# Reading a Binder Interface on a LysR-Family Regulator

The target is a LysR-family transcriptional regulator from Xenorhabdus, possibly one domain of it. LysR-family proteins are bacterial regulators that switch genes on or off.

Target sequence: MVARRLTVQKLIICASPDYLHSNGEPIIIDELSQHRCIVGFRRSQPVSWLFKEKNGEVKRYTPPATYEFADGDAILAATLGGCGFSQLPLWMVGKYLKSGELQEVLSGYSGIEIPISALWPKNRQLLPKIRHVVDTLVDMAENGLLD

The site combines a helix, whose H132, V133, T136, L137 and M140 offer a largely hydrophobic face, with a strand running from I114 to L119. Around them lie the positive charges of R42, K129 and R124, and the aromatic ring of W91.

The binder is a 65-residue minibinder with two helices and a small sheet.

Starting binder sequence: SIIAILAPLKDFFKNKTFDDDDDDELKEILSSLFRSVKSGQDDDEVEIKLDDDDDEGYIYLVFDP

This is the structural model for those sequences.
């Protein structure tokens, strides 16, 4: 296998200001069990949330779901609508964080960085389709188009 | 592992030669794919398969360590 880093994705724990004004803001991860949480699911399983611990370790935790969606855009819409907390990538929520329509919470635990890499078999590297796709992905990554 | 076979990628390679104008079209297709894969928050990897006739995955997108 040949590997190339393409980008790093940040995951942000957030809710709308309306939800926070009505329900309060959690200070520690365990408080999420007392709140409405909007959880994704894949292959009939809830998607775990990822938190960075103070010691640098990663904590996986799936809060009790008030809402479940398979589609990230539905999770975002529900979060914007004040339905509760979600964990979403920064590229999806960034403009709403800047506008104040969403607010990051649990800032000491939120913001875990997830590297995204392309991997392919070395023996496939000379195939025209593989080379063209890889070269294009690498070019896009170098120009920040995958951020 | 999740296998992703995109009709736009299949059509792109079926009907195109590799020139500069095709590079812009491929970038648009890959941008859309990458955005979709990122929004899905898949487990650890997504396999991008460029050809239905091959038994092996061609490119994996791998998330976290």
């Amino acid at each position: 296998m040949v590997a190339r880093r393409l980008t790093v994705q940040k995951l942000i724990i957030c809710a709308s200001p309306d939800y926070l004004h009505s329900n309060g803001e959690p200070i520690i991860i365990d408080e999420l069990s007392q709140h409405r949480c909007i959880v994704g699911f894949r292959r009939s399983q809830p998607v775990s949330w990822l938190f960075k611990e103070k010691n640098g370790e990663v904590k996986r935790y799936t809060p009790p779901a008030t809402y479940e969606f398979a589609d990230g855009d539905a999770i975002l819409a529900a979060t914007l609508g004040g339905c509760g907390f979600s964990q979403l990538p920064l590229w999806m929520v960034g403009k709403y964080l800047k506008s104040g329509e969403l607010q990051e919470v649990l800032s000491g635990y939120s913001g875990i960085e997830i590297p995204i890499s392309a991997l392919w078999p070395k023996n496939r590297q000379l195939l025209p389709k593989i080379r063209h796709v890889v070269d294009t992905l690498v070019d896009m990554a170098e120009n920040g188009l995958l951020d | 592992s999740i296998i992703a076979i995109l009709a736009p990628l299949k059509d792109f390679f079926k009907n195109k030669t590799f020139d500069d104008d095709d590079d812009d079209e491929l970038k648009e297709i890959l941008s859309s794919l990458f955005r979709s894969v990122k929004s899905g928050q898949d487990d650890d990897e997504v396999e991008i398969k460029l050809d239905d006739d091959d038994d092996e995955g061609y490119i994996y997108l791998v998330f976290d360590p």

In the starting model, the binder's F12, F13, L26 and L30 cover the target's helix, its strand 3 pairs with the target's strand, and its acidic loops face the target's positive charges. Nothing here has been tested at the bench: structures and outcomes alike are computed predictions. Each variant is compared with the template, the best design so far, and every replacement is in the binder.

## 1. E56→K / L61→V

Does the E56→K / L61→V variant weaken or strengthen the association of the binder with the target? It weakens it, according to the prediction. E56, in a loop, forms a salt bridge with the target's R124. K56 keeps only packing and a hydrogen bond from its own backbone to R124. On strand 3, L61 packs on the target's A118, while V61 merely grazes I116 and S117. A likely reason is charge: lysine cannot replace glutamate's attraction to an arginine. The template is unchanged.

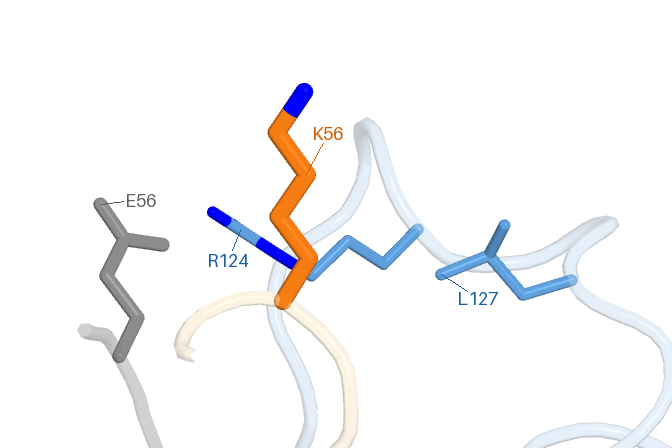
Close-up of E56→K, with the old binder laid onto the new pose: old side chain gray, new one orange, target residues R124 and L127 blue. Here and below, any dashes link polar atoms that lie close in one sampled model; the discussion ignores those that don't recur across predictions.

## 2. F18→N / L26→Q / D64→Y

Would the F18→N / L26→Q / D64→Y variant outcompete the template for the target? No, the prediction is that it would lose. F18, in helix 1, packs on the target's P128 and H132; N18 has no lasting contact. L26, in helix 2, packs on H132 and T136; Q26 only grazes H132. Y64 keeps the backbone pairing with P115 that D64 makes. Probably the two polar side chains give up hydrophobic contact that they cannot replace. The template stays.

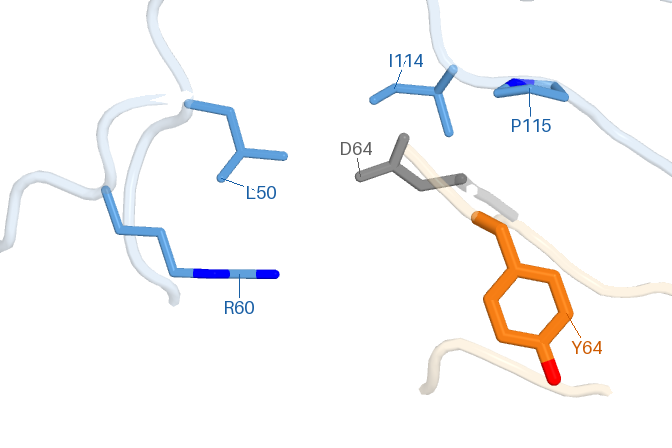
Close-up of D64→Y with the target's L50, R60, I114 and P115.

## 3. F13→E / D23→I

Should F13→E / D23→I be avoided? Yes, predicted binding drops. F13, in helix 1, packs on the target's K129, H132 and V133, whereas E13 touches nothing steadily. D23, in the loop between the helices, gives up its hydrogen bond to H132, and I23 only skims T136. A charged side chain is presumably a poor substitute for a phenyl ring beside V133, though the two replacements are not separated. The template stands.

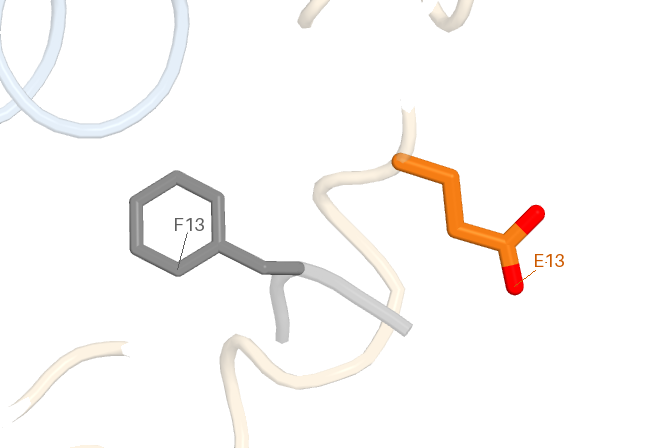
Close-up of F13→E, with the old binder laid onto the new pose; no target residue is close enough to be drawn.

## 4. F34→I / R35→E / K38→E

Is binding impaired by F34→I / R35→E / K38→E? Yes, severely, by prediction. In the template, F34 of helix 2 packs on the target's L6, T7, I116 and L146, and R35 packs on W91. K38, at the start of strand 1, packs on Q9, W91 and I116, and its side chain hydrogen-bonds to the backbone of L146. The variant's own placement is too uncertain to read new contacts from, so the cause stays open. None of the three is kept.

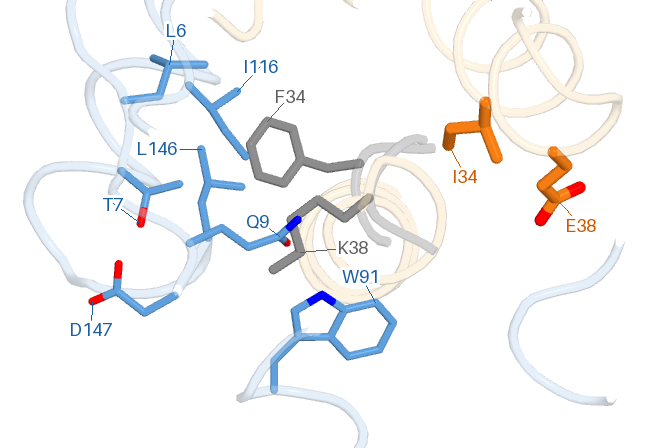
Close-up of K38→E and F34→I, with the variant laid onto the earlier design's pose, and the target's L6, T7, Q9, W91, I116, L146 and D147.

## 5. F12→Y / F63→R / P65→V

Does the binder bind the target better with F12→Y / F63→R / P65→V? Yes, better, in the prediction. Y12, in helix 1, still packs on the target's H132 as F12 does, and adds a hydrogen bond to it. On strand 3, F63 packs on I114 and I116; R63 keeps only I116. P65, near the chain's end, has no steady contact, while V65 packs on the target's L50 and I114. The added polar and hydrophobic contacts may both contribute, but no single replacement can be credited. All three enter the template.

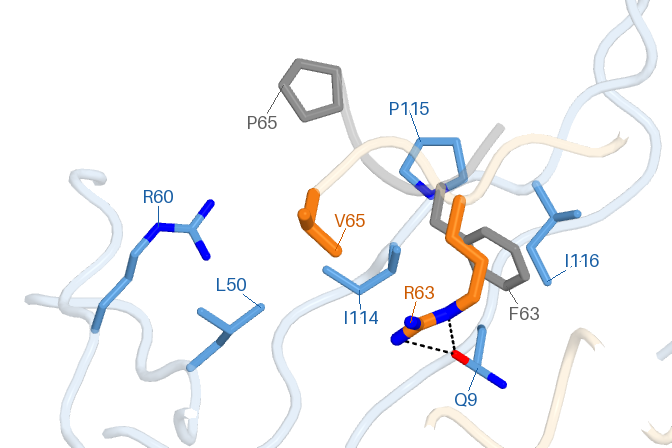
Close-up of F63→R and P65→V with the target's Q9, L50, R60, I114, P115 and I116.

## 6. G57→Y / D64→H

Does G57→Y / D64→H favour binding or disfavour it? Neither, it seems; the prediction puts it about level with the template. G57, in a loop, only brushes the target's I130. Y57 packs on L127, K129 and I130, and its side chain hydrogen-bonds to the backbone of K129. H64 keeps D64's backbone pairing and packing at P115 and adds contacts with S117, including a hydrogen bond. Elsewhere, K38 loses its side-chain bond to L146's backbone, and the binder's L50 leaves V133, which may offset the gains. Neither replacement is carried forward.

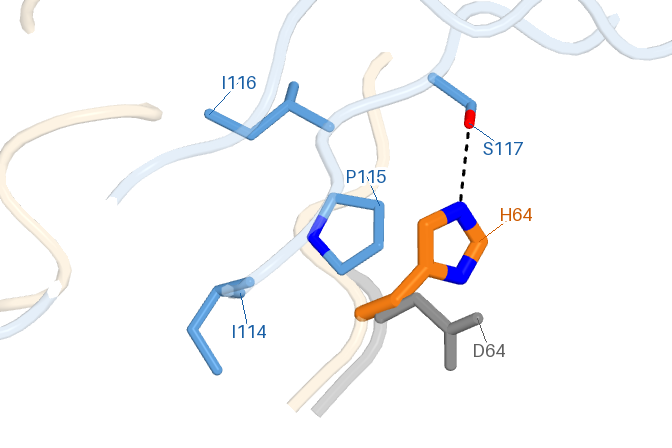
Close-up of D64→H with the target's I114, P115, I116 and S117.

## 7. K38→R / E56→K / L61→M

Does the K38→R / E56→K / L61→M variant weaken or strengthen the binder's association with the target? The prediction is that it weakens it. The side chain of K38 hydrogen-bonds to the backbones of the target's L146 and D147; that of R38 reaches only D147's. E56 loses its salt bridge with R124 and its hydrogen bond to N123. M61 leaves A118 and packs on L137. As in the first variant, placing lysine beside R124 is a plausible part of the cost. The template is retained.

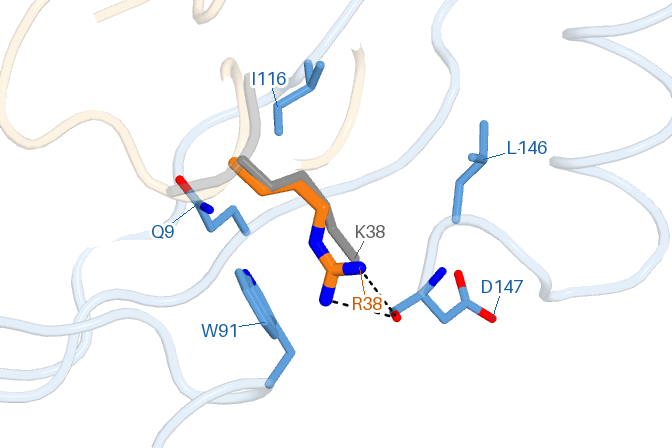
Close-up of K38→R with the target's Q9, W91, I116, L146 and D147.

## 8. K38→V / S39→W

Would the K38→V / S39→W variant outcompete the template? Plausibly not; it is predicted to lose. K38 hydrogen-bonds through its backbone to the target's Q9 and W91, and through its side chain to the backbones of L146 and D147. V38 has none of these bonds, only packing on Q9, P89 and W91. S39 barely meets the target, while W39 packs on R42, G72 and I75. The extra packing apparently does not repay the lost polar contacts. The template remains.

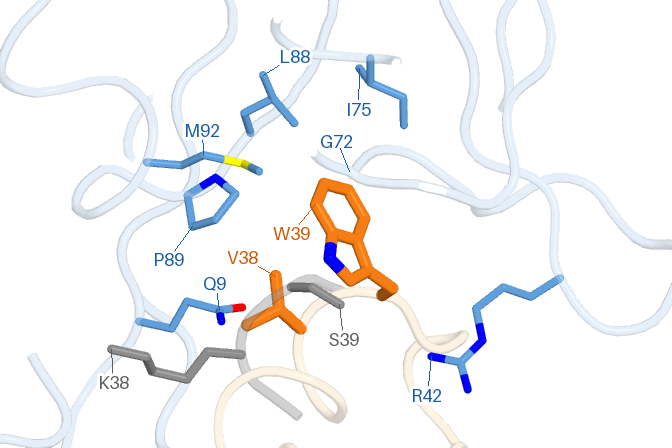
Close-up of K38→V and S39→W with the target's Q9, R42, G72, I75, L88, P89 and M92.

## 9. D54→E / Y58→M

Should D54→E / Y58→M be avoided? Yes, binding is predicted to fall. D54, in a loop, forms a salt bridge with the target's R124; E54, though equally charged, makes no lasting contact. Y58, on strand 3, packs on P121, and M58 only skims W120, P121 and I130. Loss of the charge pairing is a reasonable explanation, with the tyrosine's share unresolved. The template does not change.

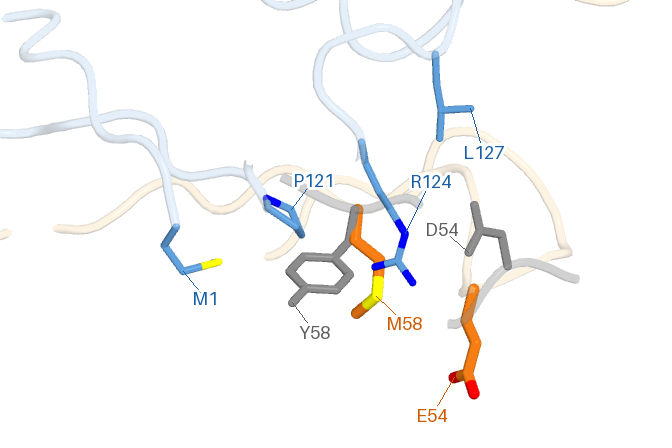
Close-up of Y58→M and D54→E with the target's M1, P121, R124 and L127.

## 10. K16→A / L30→E / D64→E

Is binding impaired by K16→A / L30→E / D64→E? Yes, impaired, in the model's estimate. Position 16 has no steady contact before or after. L30, in helix 2, packs on the target's V133, T136, L137 and M140; E30 loses all of it. E64 keeps the backbone bond to P115 and adds one to S117. The binder also shifts on the target. The likeliest problem is a charged side chain where a hydrophobic patch had leucine. The template holds.

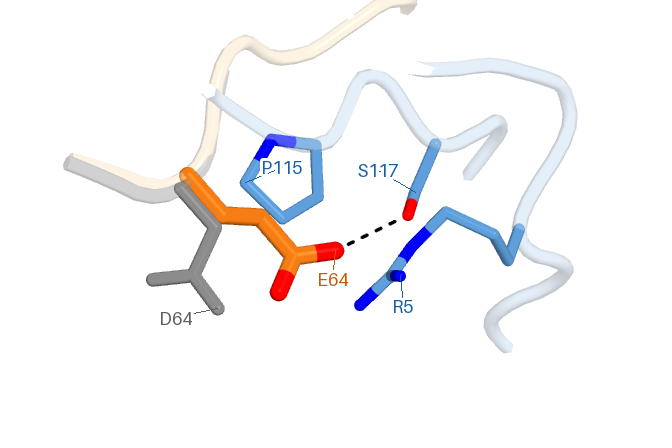
Close-up of D64→E with the target's R5, P115 and S117.

## 11. A4→H / P8→K

Does the binder bind the target better with A4→H / P8→K? Yes, far better, by prediction. Neither A4 nor P8, both in helix 1, has a steady contact. H4 packs on the target's W91. K8 packs on L145 and its side chain hydrogen-bonds to that residue's backbone. The pose shifts too: I5 now packs on I116 and L146, and L9 on L137, while Y12 loses its hydrogen bond to H132. Aromatic contact at W91 and the polar bond at L145 may hold helix 1 closer, but their shares are unknown. Both replacements join the template.

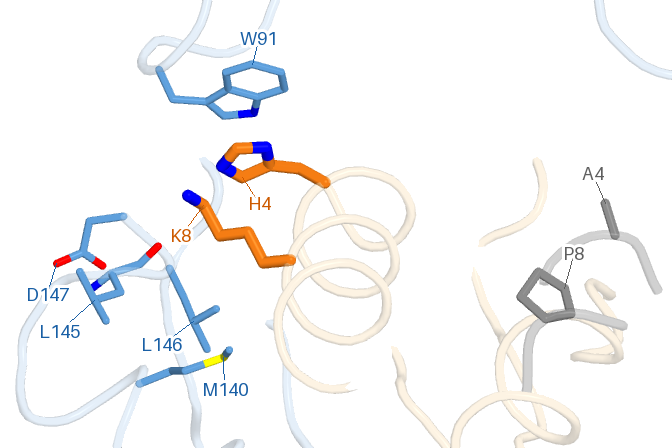
Close-up of P8→K and A4→H, with the old binder laid onto the new pose, and the target's W91, M140, L145, L146 and D147.

## 12. S1→D / E56→G / I59→V

Does S1→D / E56→G / I59→V favour binding or disfavour it? It strongly disfavours it, the prediction says. Position 1 only grazes the target either way. E56 loses its salt bridge with R124, since glycine has no side chain to form one. I59, on strand 3, packs on I130, V133 and V134; the smaller V59 keeps only I130. D42 also loses its contacts with S48. Missing charge and lost hydrophobic contact both fit the result. The template is kept.

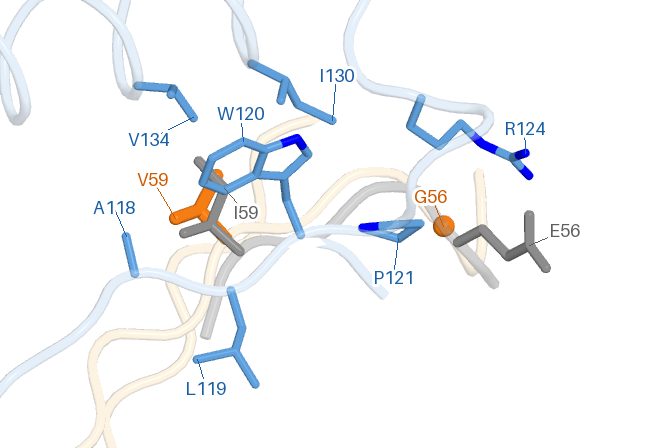
Close-up of I59→V and E56→G with the target's A118, L119, W120, P121, R124, I130 and V134.

## 13. E25→W / L50→Q

Does the E25→W / L50→Q variant weaken or strengthen the association? It weakens it greatly, by prediction. E25, in helix 2, packs on the target's P128 and K129 and hydrogen-bonds to H132; W25 packs on K129 and I130 without that bond. The binder's L50, in a loop, packs on K129, I130 and V133, with a backbone hydrogen bond to K129. Q50 loses that bond and packs on L127 and I130. Nearby, E28 loses its salt bridge with K129. Fewer polar and charged contacts around K129 and H132 may explain the drop. The template stays as it was.

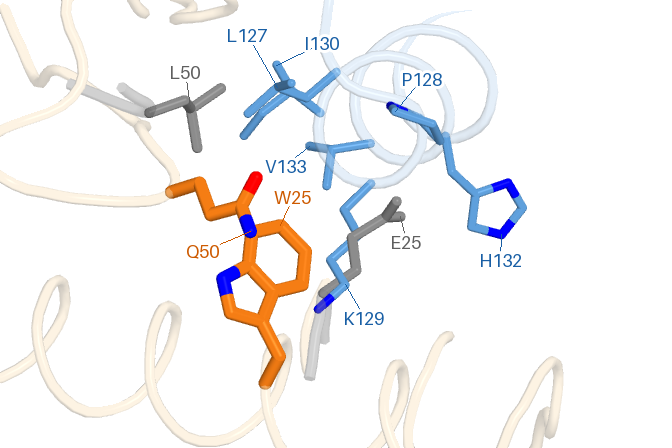
Close-up of L50→Q and E25→W with the target's L127, P128, K129, I130, H132 and V133.

## 14. K16→R / D42→L / I59→V

Would the K16→R / D42→L / I59→V variant outcompete the template? No, it would plausibly lose, going by the prediction. K16 barely grazes H132, and R16 has no steady contact. D42, in a loop, bonds to the target's S48 and forms a salt bridge with R60; L42 only packs on R42. V59 again keeps I130 alone. The pose shifts, and I5 and K8 lose contacts at I116, L146 and L145. An uncharged leucine cannot pair with R60, a probable part of the loss. The template continues.

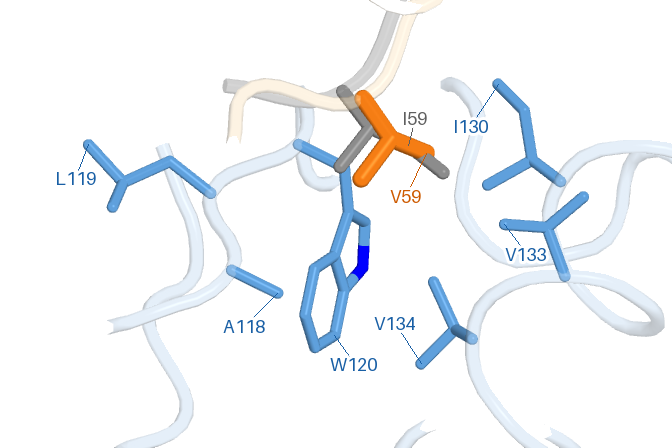
Close-up of I59→V with the target's A118, L119, W120, I130, V133 and V134.

## 15. E25→K / D44→L

Should E25→K / D44→L be avoided? Yes, predicted binding drops. E25 gives up its packing on the target's P128 and K129 and its hydrogen bond to H132; K25 makes no steady contact. D44, on strand 2, forms a salt bridge with R60, and L44 touches nothing steadily. The pose shifts, with I5 and K8 again losing contacts. Both replacements remove negative charge facing a positive surface, which probably matters. The template is untouched.

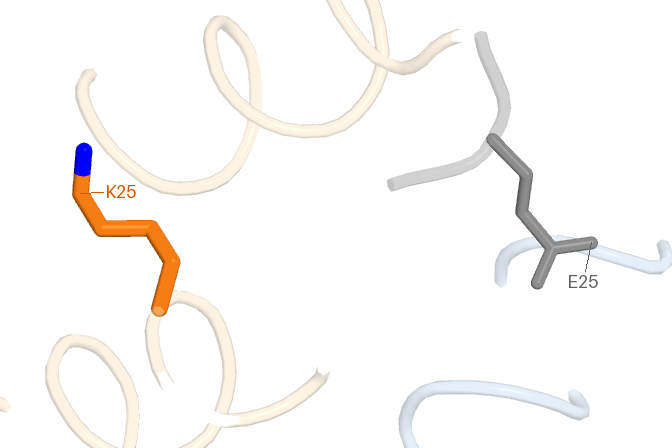
Close-up of E25→K, with the old binder laid onto the new pose; no target residue is close enough to be drawn.

## 16. F13→A / R63→T

Is binding impaired by F13→A / R63→T? Yes, badly, according to the prediction. F13 now packs on the target's H132, V133 and T136, and A13 reaches none of them. R63 hydrogen-bonds to Q9 and packs on I114, despite lying near the like-charged R60; T63 only grazes I114, P115 and I116. K8 also loses L145. The small alanine probably leaves the hydrophobic patch uncovered, though threonine's part is not isolated. The template survives.

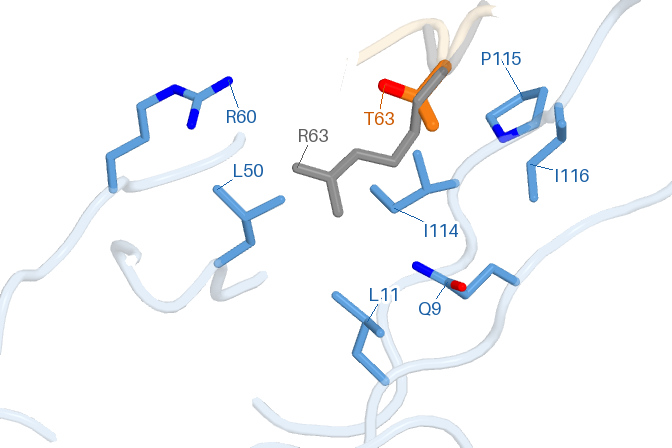
Close-up of R63→T with the target's Q9, L11, L50, R60, I114, P115 and I116.

## 17. Y58→F / L61→M / R63→G

Does the binder bind better with Y58→F / L61→M / R63→G? No, far worse, in the prediction. F58 keeps Y58's packing on the target's M1 and P121, so its contacts do not explain the fall. M61 trades A118 for L6 and L137. G63 loses the hydrogen bond to Q9 and only grazes the strand. With no side chain, glycine cannot supply arginine's polar contact, a likely contributor. The template keeps all three original residues.

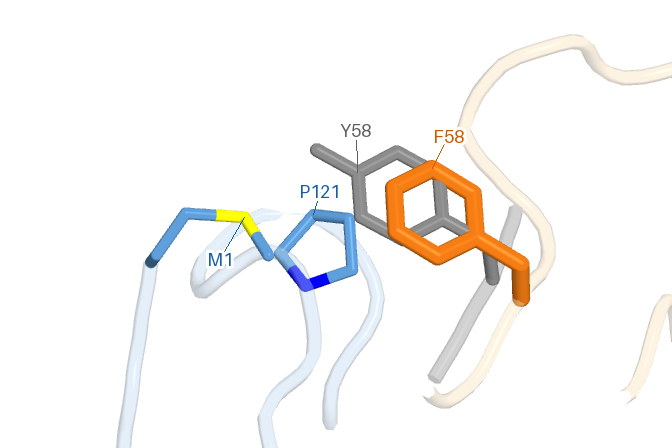
Close-up of Y58→F with the target's M1 and P121.

## What this target wants from a binder

The best design overall is the template set by A4→H / P8→K, which also carries F12→Y / F63→R / P65→V. It is predicted to bind far better than the start.

Final binder sequence: SIIHILAKLKDYFKNKTFDDDDDDELKEILSSLFRSVKSGQDDDEVEIKLDDDDDEGYIYLVRDV

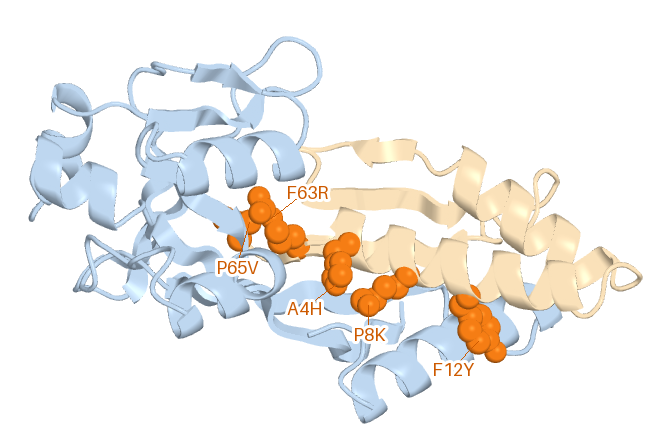
The whole final complex, target pale blue and binder pale orange, with the side chains that differ from the start as orange spheres.

The predictions favor a first helix that is hydrophobic where it meets the target's helix. F13 covers H132, V133 and T136, and both glutamate and alanine there belong to losing variants. I5, L9 and Y12 extend this cover, while H4 meets W91 and K8 meets L145.

They also favor acids facing the target's positive charges: E25 and E28 near K129, D42 and D44 at R60, D43 at R42 and R43, D54 and E56 at R124. Every variant replacing E56, with lysine or glycine, is predicted to do worse, always alongside other replacements.

On the sheet side, L50 and I59 supply hydrophobic contact around I130 and V133; trimming I59 to valine narrows it. L61 packs on A118, and neither valine nor methionine appears there in a winning variant. R63 offers a polar contact to Q9 that threonine and glycine lose. Position 64 looks more tolerant, because its backbone pairing with P115 survives every replacement tried.

What to avoid, then, is lysine beside R124 or K129, a charged side chain against the hydrophobic helix face, and loss of the acids around R60. Since nearly all these replacements came in groups, each lesson is a tendency in the predictions, not an isolated effect.